# Fitting a nanobody to a charged face of an archaeal Toprim domain

The target, a Toprim domain-containing protein from a Thermoproteota archaeon, presents an awkward mixture. Small aliphatic patches on its helices lie among arginines and glutamates, so a binder has to cover nonpolar surface without stranding the charges around it. The structures and binding outcomes here are all computer predictions, and none has been measured.

Target: MTRPQLDVEGIRRWAKTLSEESLRGGTLIVVEGRRDIQALVKLGVRARFITVVELAREMRVGGSPAVCGKRYVILTDFDSEGRRIRERLESELGKLGATIVRWPVTGYLRLGLPARVEECSSLEV

Starting nanobody: DVQLQASGGGSVQAGGSLRLSCVASQNINDDIAAGWYRQVPGSQRERVALIWLGETDYAGSVEGRFTISRDNAKNSIYLQMNNLKPEDSAVYYCRALYDESYWGQGTQVTVSS

Modelled complex:
């Protein structure tokens, strides 16, 4: 056995539900870079994306008014740096009155998806 | 495309100091998560220090001895490494997160007993 069995139906359901969360619920999906967006789109995620650097700029320039009352999924990589980035954004966004939507990150891990989000582009789903 | 140019590595006796520099081809302000990493052959690259959103973060093994800083006017980040130990010997890389992750080339730090 040289590869783990993917839960393809679980991944498709996760992607569809995340897409609805974003497109109907207005939730923004925070990613580290454009390659992550391409990988998530290939999995079937259709969403409103923002990069870490773009969000950082909006928080600095606009403060609480730029993000207060908005909803975010922080889907950075699951290595040590990506987790540090996610922790910092969760803290900063919380201070500014934003809501963090957590189920997509928990679901990502439970589905056994790659630690680096851009590597989802190599999956057959 | 962003280029990062790292420099300042070298050989030093234990207890000595070195200062690493990383110059970016674009502005590297506080919106840009930036840091230093190191790698010993046969091991995974490890985070040494991060500077972002006006705050710094350090690996426990270097806290109190290393200081990361940023000079936006020079598009640069720095790593001041004091009280160096043989276990600090590694190739050091800078990294910056613009719209993608960019890495500098490695600079060797060698600390002898």
């Amino acid at each position: 056995m040289t590869r783990p069995q993917l839960d393809v139906e679980g991944i498709r359901r996760w992607a569809k539900t995340l897409s609805e969360e974003s497109l109907r619920g207005g939730t923004l999906i925070v990613v580290e870079g454009r390659r992550d967006i391409q990988a998530l789109v290939k999995l079937g995620v259709r969403a409103r994306f923002i990069t870490v650097v773009e969000l950082a700029r909006e928080m600095r320039v606009g403060g609480s008014p730029a993000v207060c009352g908005k909803r975010y999924v922080i889907l950075t990589d699951f290595d040590s740096e990506g987790r540090r980035i996610r922790e910092r954004l969760e803290s900063e966004l919380g201070k500014l009155g934003a809501t963090i939507v957590r189920w997509p990150v928990t679901g990502y891990l439970r589905l056994g998806l790659p630690a680096r989000v851009e590597e989802c582009s190599s999956l057959e789903v | 495309d962003v280029q990062l140019q790292a420099s300042g590595g070298g050989s030093v006796q234990a207890g000595g100091s070195l200062r690493l520099s990383c110059v970016a081809s674009q502005n590297i302000n506080d919106d840009i998560a930036a840091g230093w990493y190191r790698q010993v052959p046969g091991s995974q690259r490890e985070r040494v220090a991060l500077i972002w959103l006006g705050e710094t973060d350090y690996a426990g093994s270097v806290e109190g001895r290393f200081t990361i800083s940023r000079d936006n006017a020079k598009n640069s980040i720095y790593l001041q490494m004091n009280n160096l130990k043989p276990e600090d010997s590694a190739v050091y890389y800078c990294r910056a997160l613009y719209d993608e992750s960019y890495w500098g080339q490695g600079t060797q730090v060698t600390v002898s007993s």

Numbering is sequential along each chain, with no antibody scheme applied. Initially, the binder's CDR1 lies against target Val53, Ala56, Arg57 and Arg60. CDR2 covers target Val52 and the helical stretch from Arg84 to Leu89, while CDR3 reaches target Glu32 through Arg35 and Glu81. Each trial mutates the running best and is compared with it.

## The charged contacts of CDR3 and CDR1

Swapping in R95N leaves the nanobody a much weaker predicted binder. Its Arg95, in CDR3, forms salt bridges with target Glu32 and Glu81, and the variant has no reliable pose. Asparagine is short and neutral, and probably cannot complement this acidic patch.

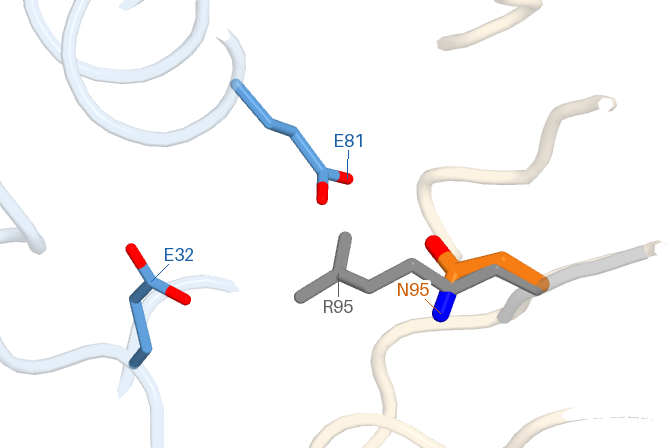
R95N laid onto the earlier pose beside target Glu32 and Glu81, with the old side chain gray, the new one orange and target residues blue. Each close-up shows one of several predicted models, with close polar atoms joined by dashes; some don't hold up in repeat predictions, and the text doesn't count them.

The predicted change in binding for D31Y with E100A is a large decrease. Binder Asp31 in CDR1 rests on target Ala56 and Arg57 and pairs with Arg60. Binder Glu100 in CDR3 pairs with target Arg35 and hydrogen-bonds to the backbone there and at Arg34. Both carboxylates go at once, and the resulting uncertain pose cannot tell us which matters.

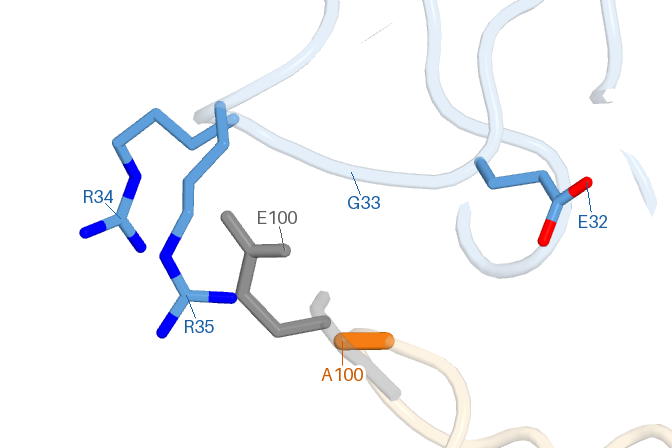
E100A beside target Glu32, Gly33, Arg34 and Arg35.

Following D31Y alone, predicted binding is sharply reduced, again without a dependable pose. This mutation is therefore enough to account for the previous result. A bulky, neutral ring seems a poor substitute for a compact acid beside target Arg57 and Arg60.

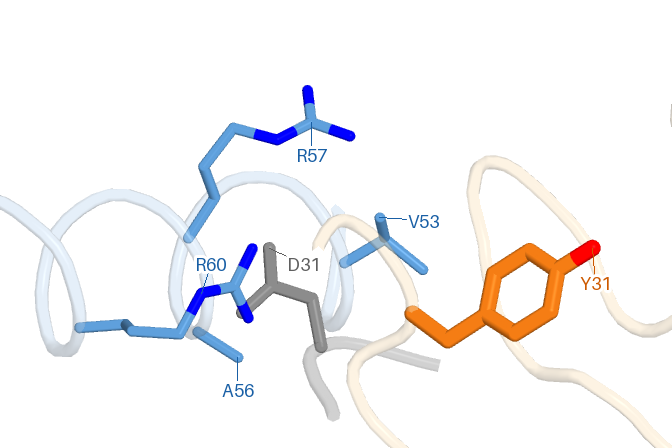
D31Y beside target Val53, Ala56, Arg57 and Arg60.

## The aliphatic surface around target Val52

Introducing W52E and L53V into CDR2 makes for much weaker predicted binding. Binder Trp52 covers target Val52, Ile85, Arg88 and Leu89, and binder Leu53 leans on that same arginine. No convincing complex emerges. I suspect the cost of putting a charge on a greasy patch, although the shorter valine may contribute.

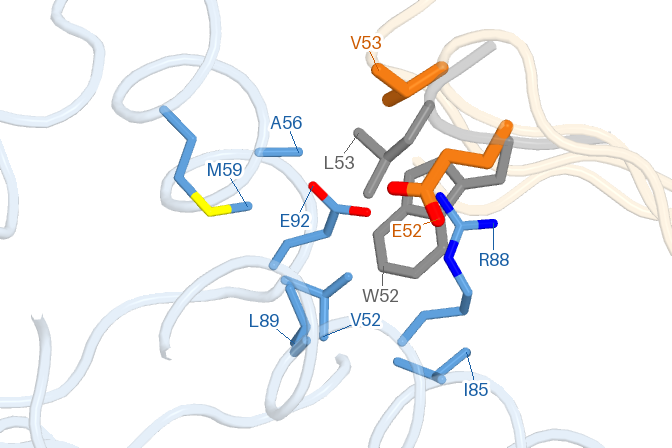
W52E and L53V laid onto the earlier pose, near target Val52, Ile85, Arg88 and Leu89.

For L97I with Y98L, the computed change is a steep drop in binding. In CDR3, Leu97 sits against target Glu32 and Val52, whereas Tyr98 only grazes target Glu32 and Val53. Both replacements are hydrophobic, yet the pose becomes uncertain. Branching nearer the backbone, or losing the ring, might disturb the loop, but the contacts do not settle it.

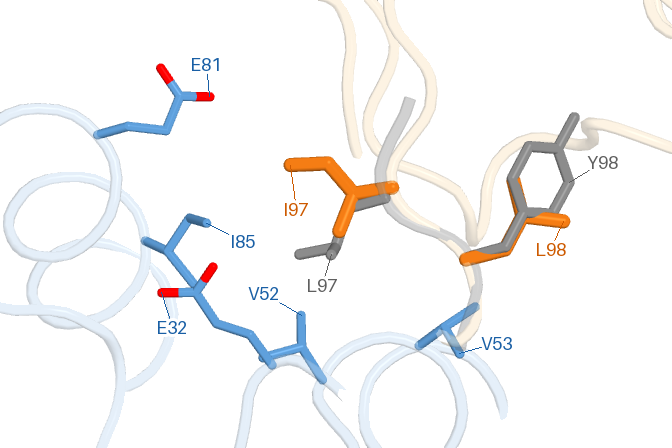
L97I and Y98L near target Glu32, Val52 and Val53.

## The surroundings of target Glu32, Glu81 and Arg84

With S101Y, predicted binding is enhanced. Binder Ser101 in CDR3 has no consistent contact, while tyrosine reaches target Glu32, lying against it and making a hydrogen bond. The added reach apparently outweighs the loss of binder Arg95's salt bridge to that glutamate. S101Y is carried forward.

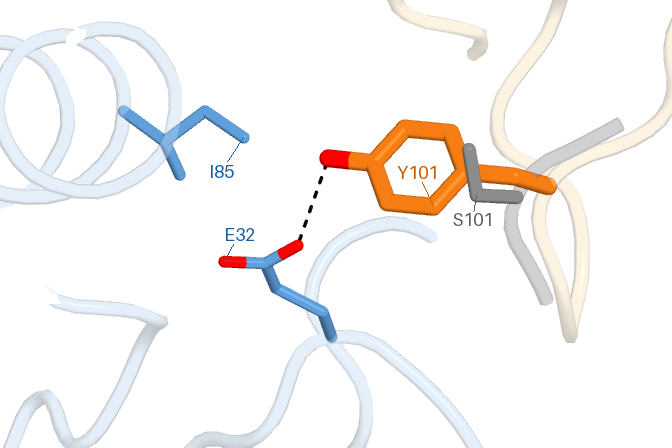
S101Y with target Glu32 and Ile85.

Swapping in D31T and E100Y gives a far weaker predicted binder. The nanobody gives up the acids that pair with target Arg60 and Arg35, respectively, and cannot be placed with confidence. This fits a need for negative charge at binder position 31, though the mutations are not separated.

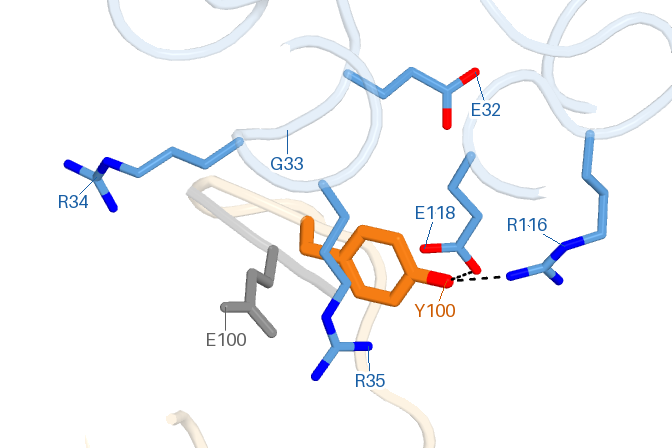
E100Y near target Gly33, Arg34, Arg35 and Glu118.

The modelled change for A33F with D57H is a large increase in binding. In CDR1, Ala33 makes no lasting contact, but Phe33 extends onto target Glu81 and Ile85. In CDR2, His57 stays against target Arg84, replacing the aspartate's salt bridge with a hydrogen bond.

The wider interface shifts too. Binder Ile32 settles onto target Val53, and framework Arg47 gains a hydrogen bond to target Ser80 and a salt bridge to Glu81. Meanwhile, binder Arg95 and Glu100 lose their bridges to target Glu81 and Arg35, and binder Tyr101 loses its hydrogen bond. Better nonpolar coverage plausibly pays for this, but neither mutation can be credited alone. Both join the running best.

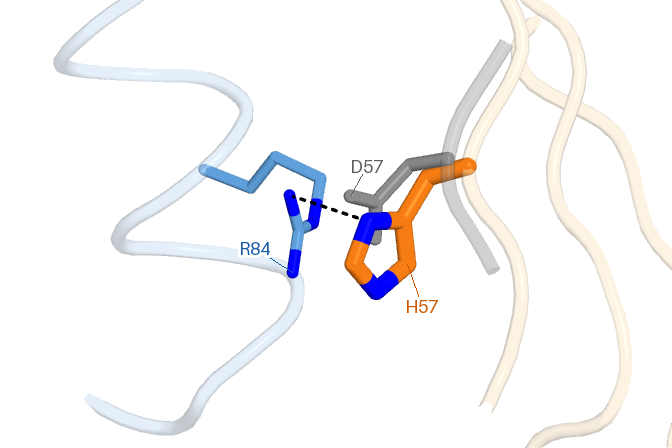
D57H beside target Arg84.

Following H57P and Y98S, predicted binding falls steeply and the pose is unresolved. Proline cannot reproduce binder His57's hydrogen bond to target Arg84, and it constrains the backbone. Serine removes the ring of binder Tyr98, which has little target contact but could support CDR3. Either may be responsible.

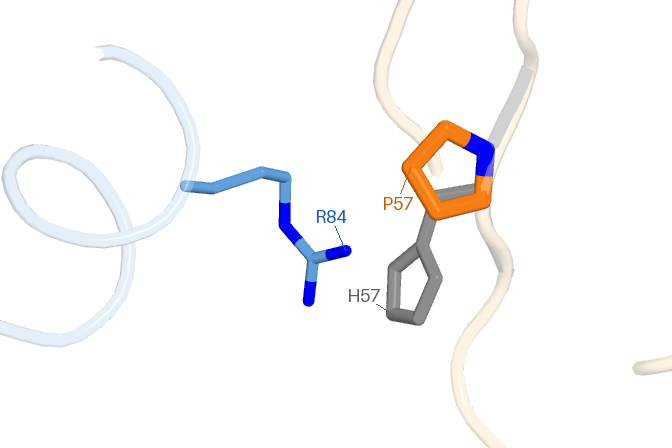
H57P laid onto the earlier pose beside target Arg84.

Putting in D31L and H57P leaves a much poorer predicted binder, with no trustworthy placement. In the running best, Asp31 pairs with both Arg57 and Arg60 of the target, which leucine cannot do. Proline again removes the hydrogen bond to target Arg84, so both mutations are suspect.

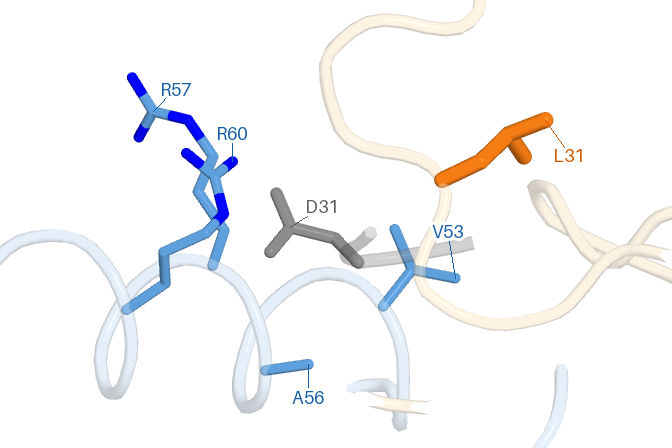
D31L among target Val53, Ala56, Arg57 and Arg60.

## The CDR3 loop and the rim at target Arg88

The predicted effect of L97Y with Y98H is a large loss of binding. Tyrosine brings a bigger, more polar group to where binder Leu97 meets target Glu32 and Val52, and histidine alters its lightly engaged neighbor. Crowding is possible, but without a credible pose that remains a guess.

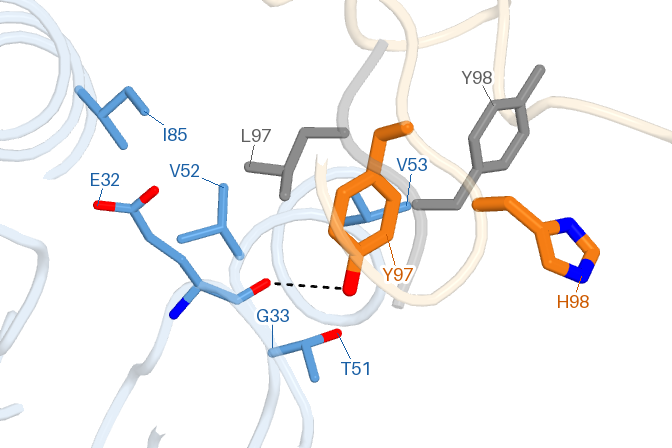
L97Y and Y98H near target Glu32, Val52, Val53 and Ile85.

After E55G, predicted binding is essentially unaltered. Glu55 in CDR2 lies along target Arg88 and forms a salt bridge with it, whereas glycine hardly reaches it. Binder Glu100 regains its bridge to target Arg35. That may compensate, or the lost ion pair may be worth little in competition with water. The running best keeps Glu55.

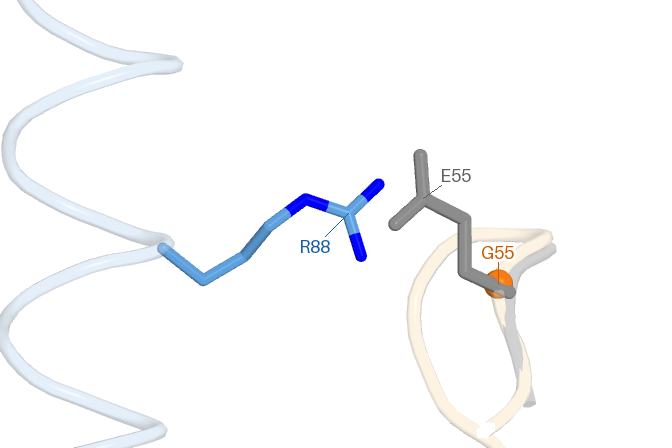
E55G beside target Arg88.

Swapping in D99N and E100Q yields an about equally good predicted binder, and the pair is not retained. Binder Asn99 keeps the main-chain hydrogen bond to target Arg34 and adds packing there. Binder Gln100 only brushes target Arg35, giving up the glutamate's backbone hydrogen bonds but also its likely repulsion from target Glu118. Binder Asp31 loses some packing on target Arg60. Neither CDR3 charge appears essential here.

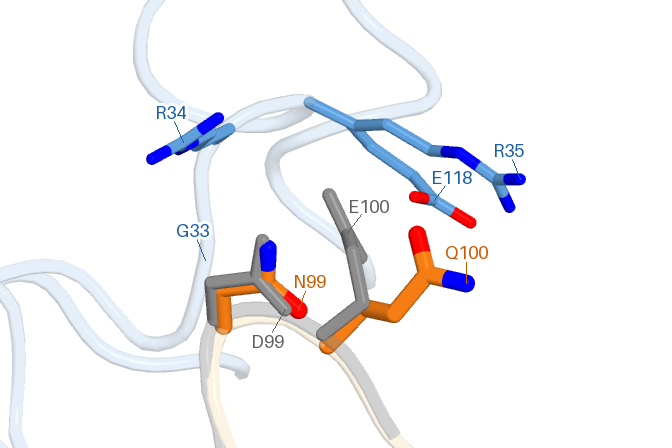
D99N and E100Q with target Gly33, Arg34, Arg35 and Glu118.

For H57F with D99G, the computed change is a large decrease in binding. Binder Phe57 still lies against target Arg84 but offers no hydrogen bond. Binder Gly99 preserves the main-chain bond to target Arg34, yet Leu97 and Glu100 come away from target Glu32 and Gly33. A lost polar contact and a looser CDR3 are both reasonable explanations.

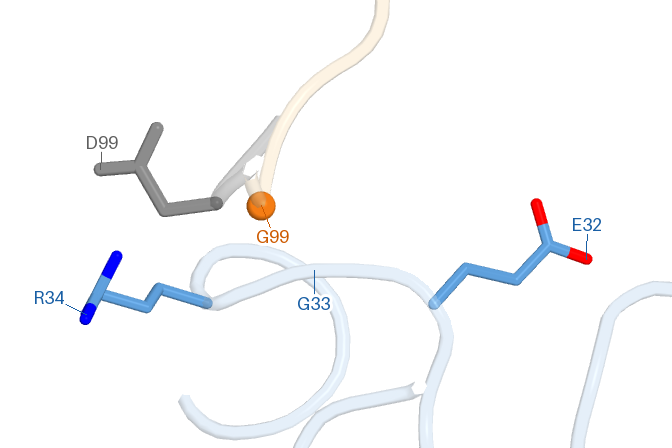
D99G beside target Glu32, Gly33 and Arg34.

## The helical face around target Ala56

Following W52F and E100A, predicted binding is enhanced, and both are carried forward. Binder Phe52 covers the tryptophan's patch and also touches target Ala56, though the hydrogen bond to target Arg88 at this position goes. Binder Ala100 withdraws from target Gly33 through Arg35 and takes a negative charge away from target Glu118. Binder Arg95 recovers its bridge to target Glu81, while binder Glu55 loses its bridge to Arg88. The smaller ring may seat better, or relieved repulsion may help; this trial cannot distinguish them.

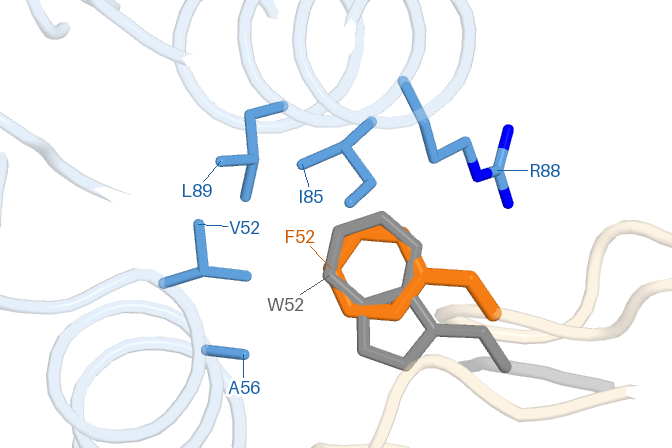
W52F against target Val52, Ala56, Ile85, Arg88 and Leu89.

Introducing D31E and L97H leaves a weaker predicted binder. Its Glu31 pairs with target Arg57 instead of Arg60, and its His97 keeps contact with target Glu32 but leaves Val52. Binder Leu53 gains packing on target Ala56, while binder Asp99 loses its main-chain bond to target Arg34. A pose survives with an acid at position 31, but the longer side chain, the polar ring at 97, or both seem to fit less well.

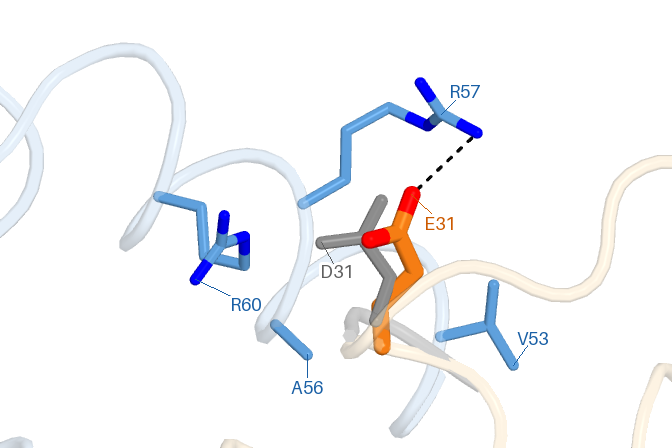
D31E near target Val53, Ala56, Arg57 and Arg60.

## What this surface asks of a binder

The best design overall carries A33F, W52F, D57H, E100A and S101Y. It is predicted to bind far better than the starting nanobody, with a confidently modelled interface.

Final nanobody: DVQLQASGGGSVQAGGSLRLSCVASQNINDDIFAGWYRQVPGSQRERVALIFLGETHYAGSVEGRFTISRDNAKNSIYLQMNNLKPEDSAVYYCRALYDAYYWGQGTQVTVSS

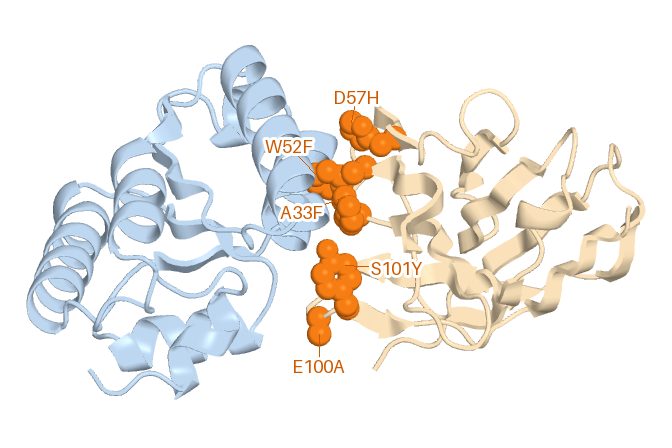
The whole final complex, with the target pale blue, the binder pale orange and side chains that differ from the start as orange spheres.

The predictions favor a nonpolar center: binder Phe52 over target Val52, Ala56, Ile85 and Leu89, binder Phe33 on target Ile85 and Glu81, and binder Leu97 on target Val52. Around it, they favor a short acid at binder position 31 facing target Arg60, and a hydrogen-bonding residue such as histidine at 57 facing target Arg84. Target Glu81 is met by binder Arg47, Arg95 and Tyr37, and target Arg34 by the backbone of binder residue 99.

The acids at binder positions 55, 99 and 100 look dispensable. Tyr101 helps when introduced, although it has no steady contact in the final model.

The clearest things to avoid are the binder mutations D31Y and R95N, each very damaging alone in the predictions. Paired mutations also argue, less directly, against an acid at 52, proline or phenylalanine at 57, glycine at 99, and replacing the Leu97–Tyr98 pair.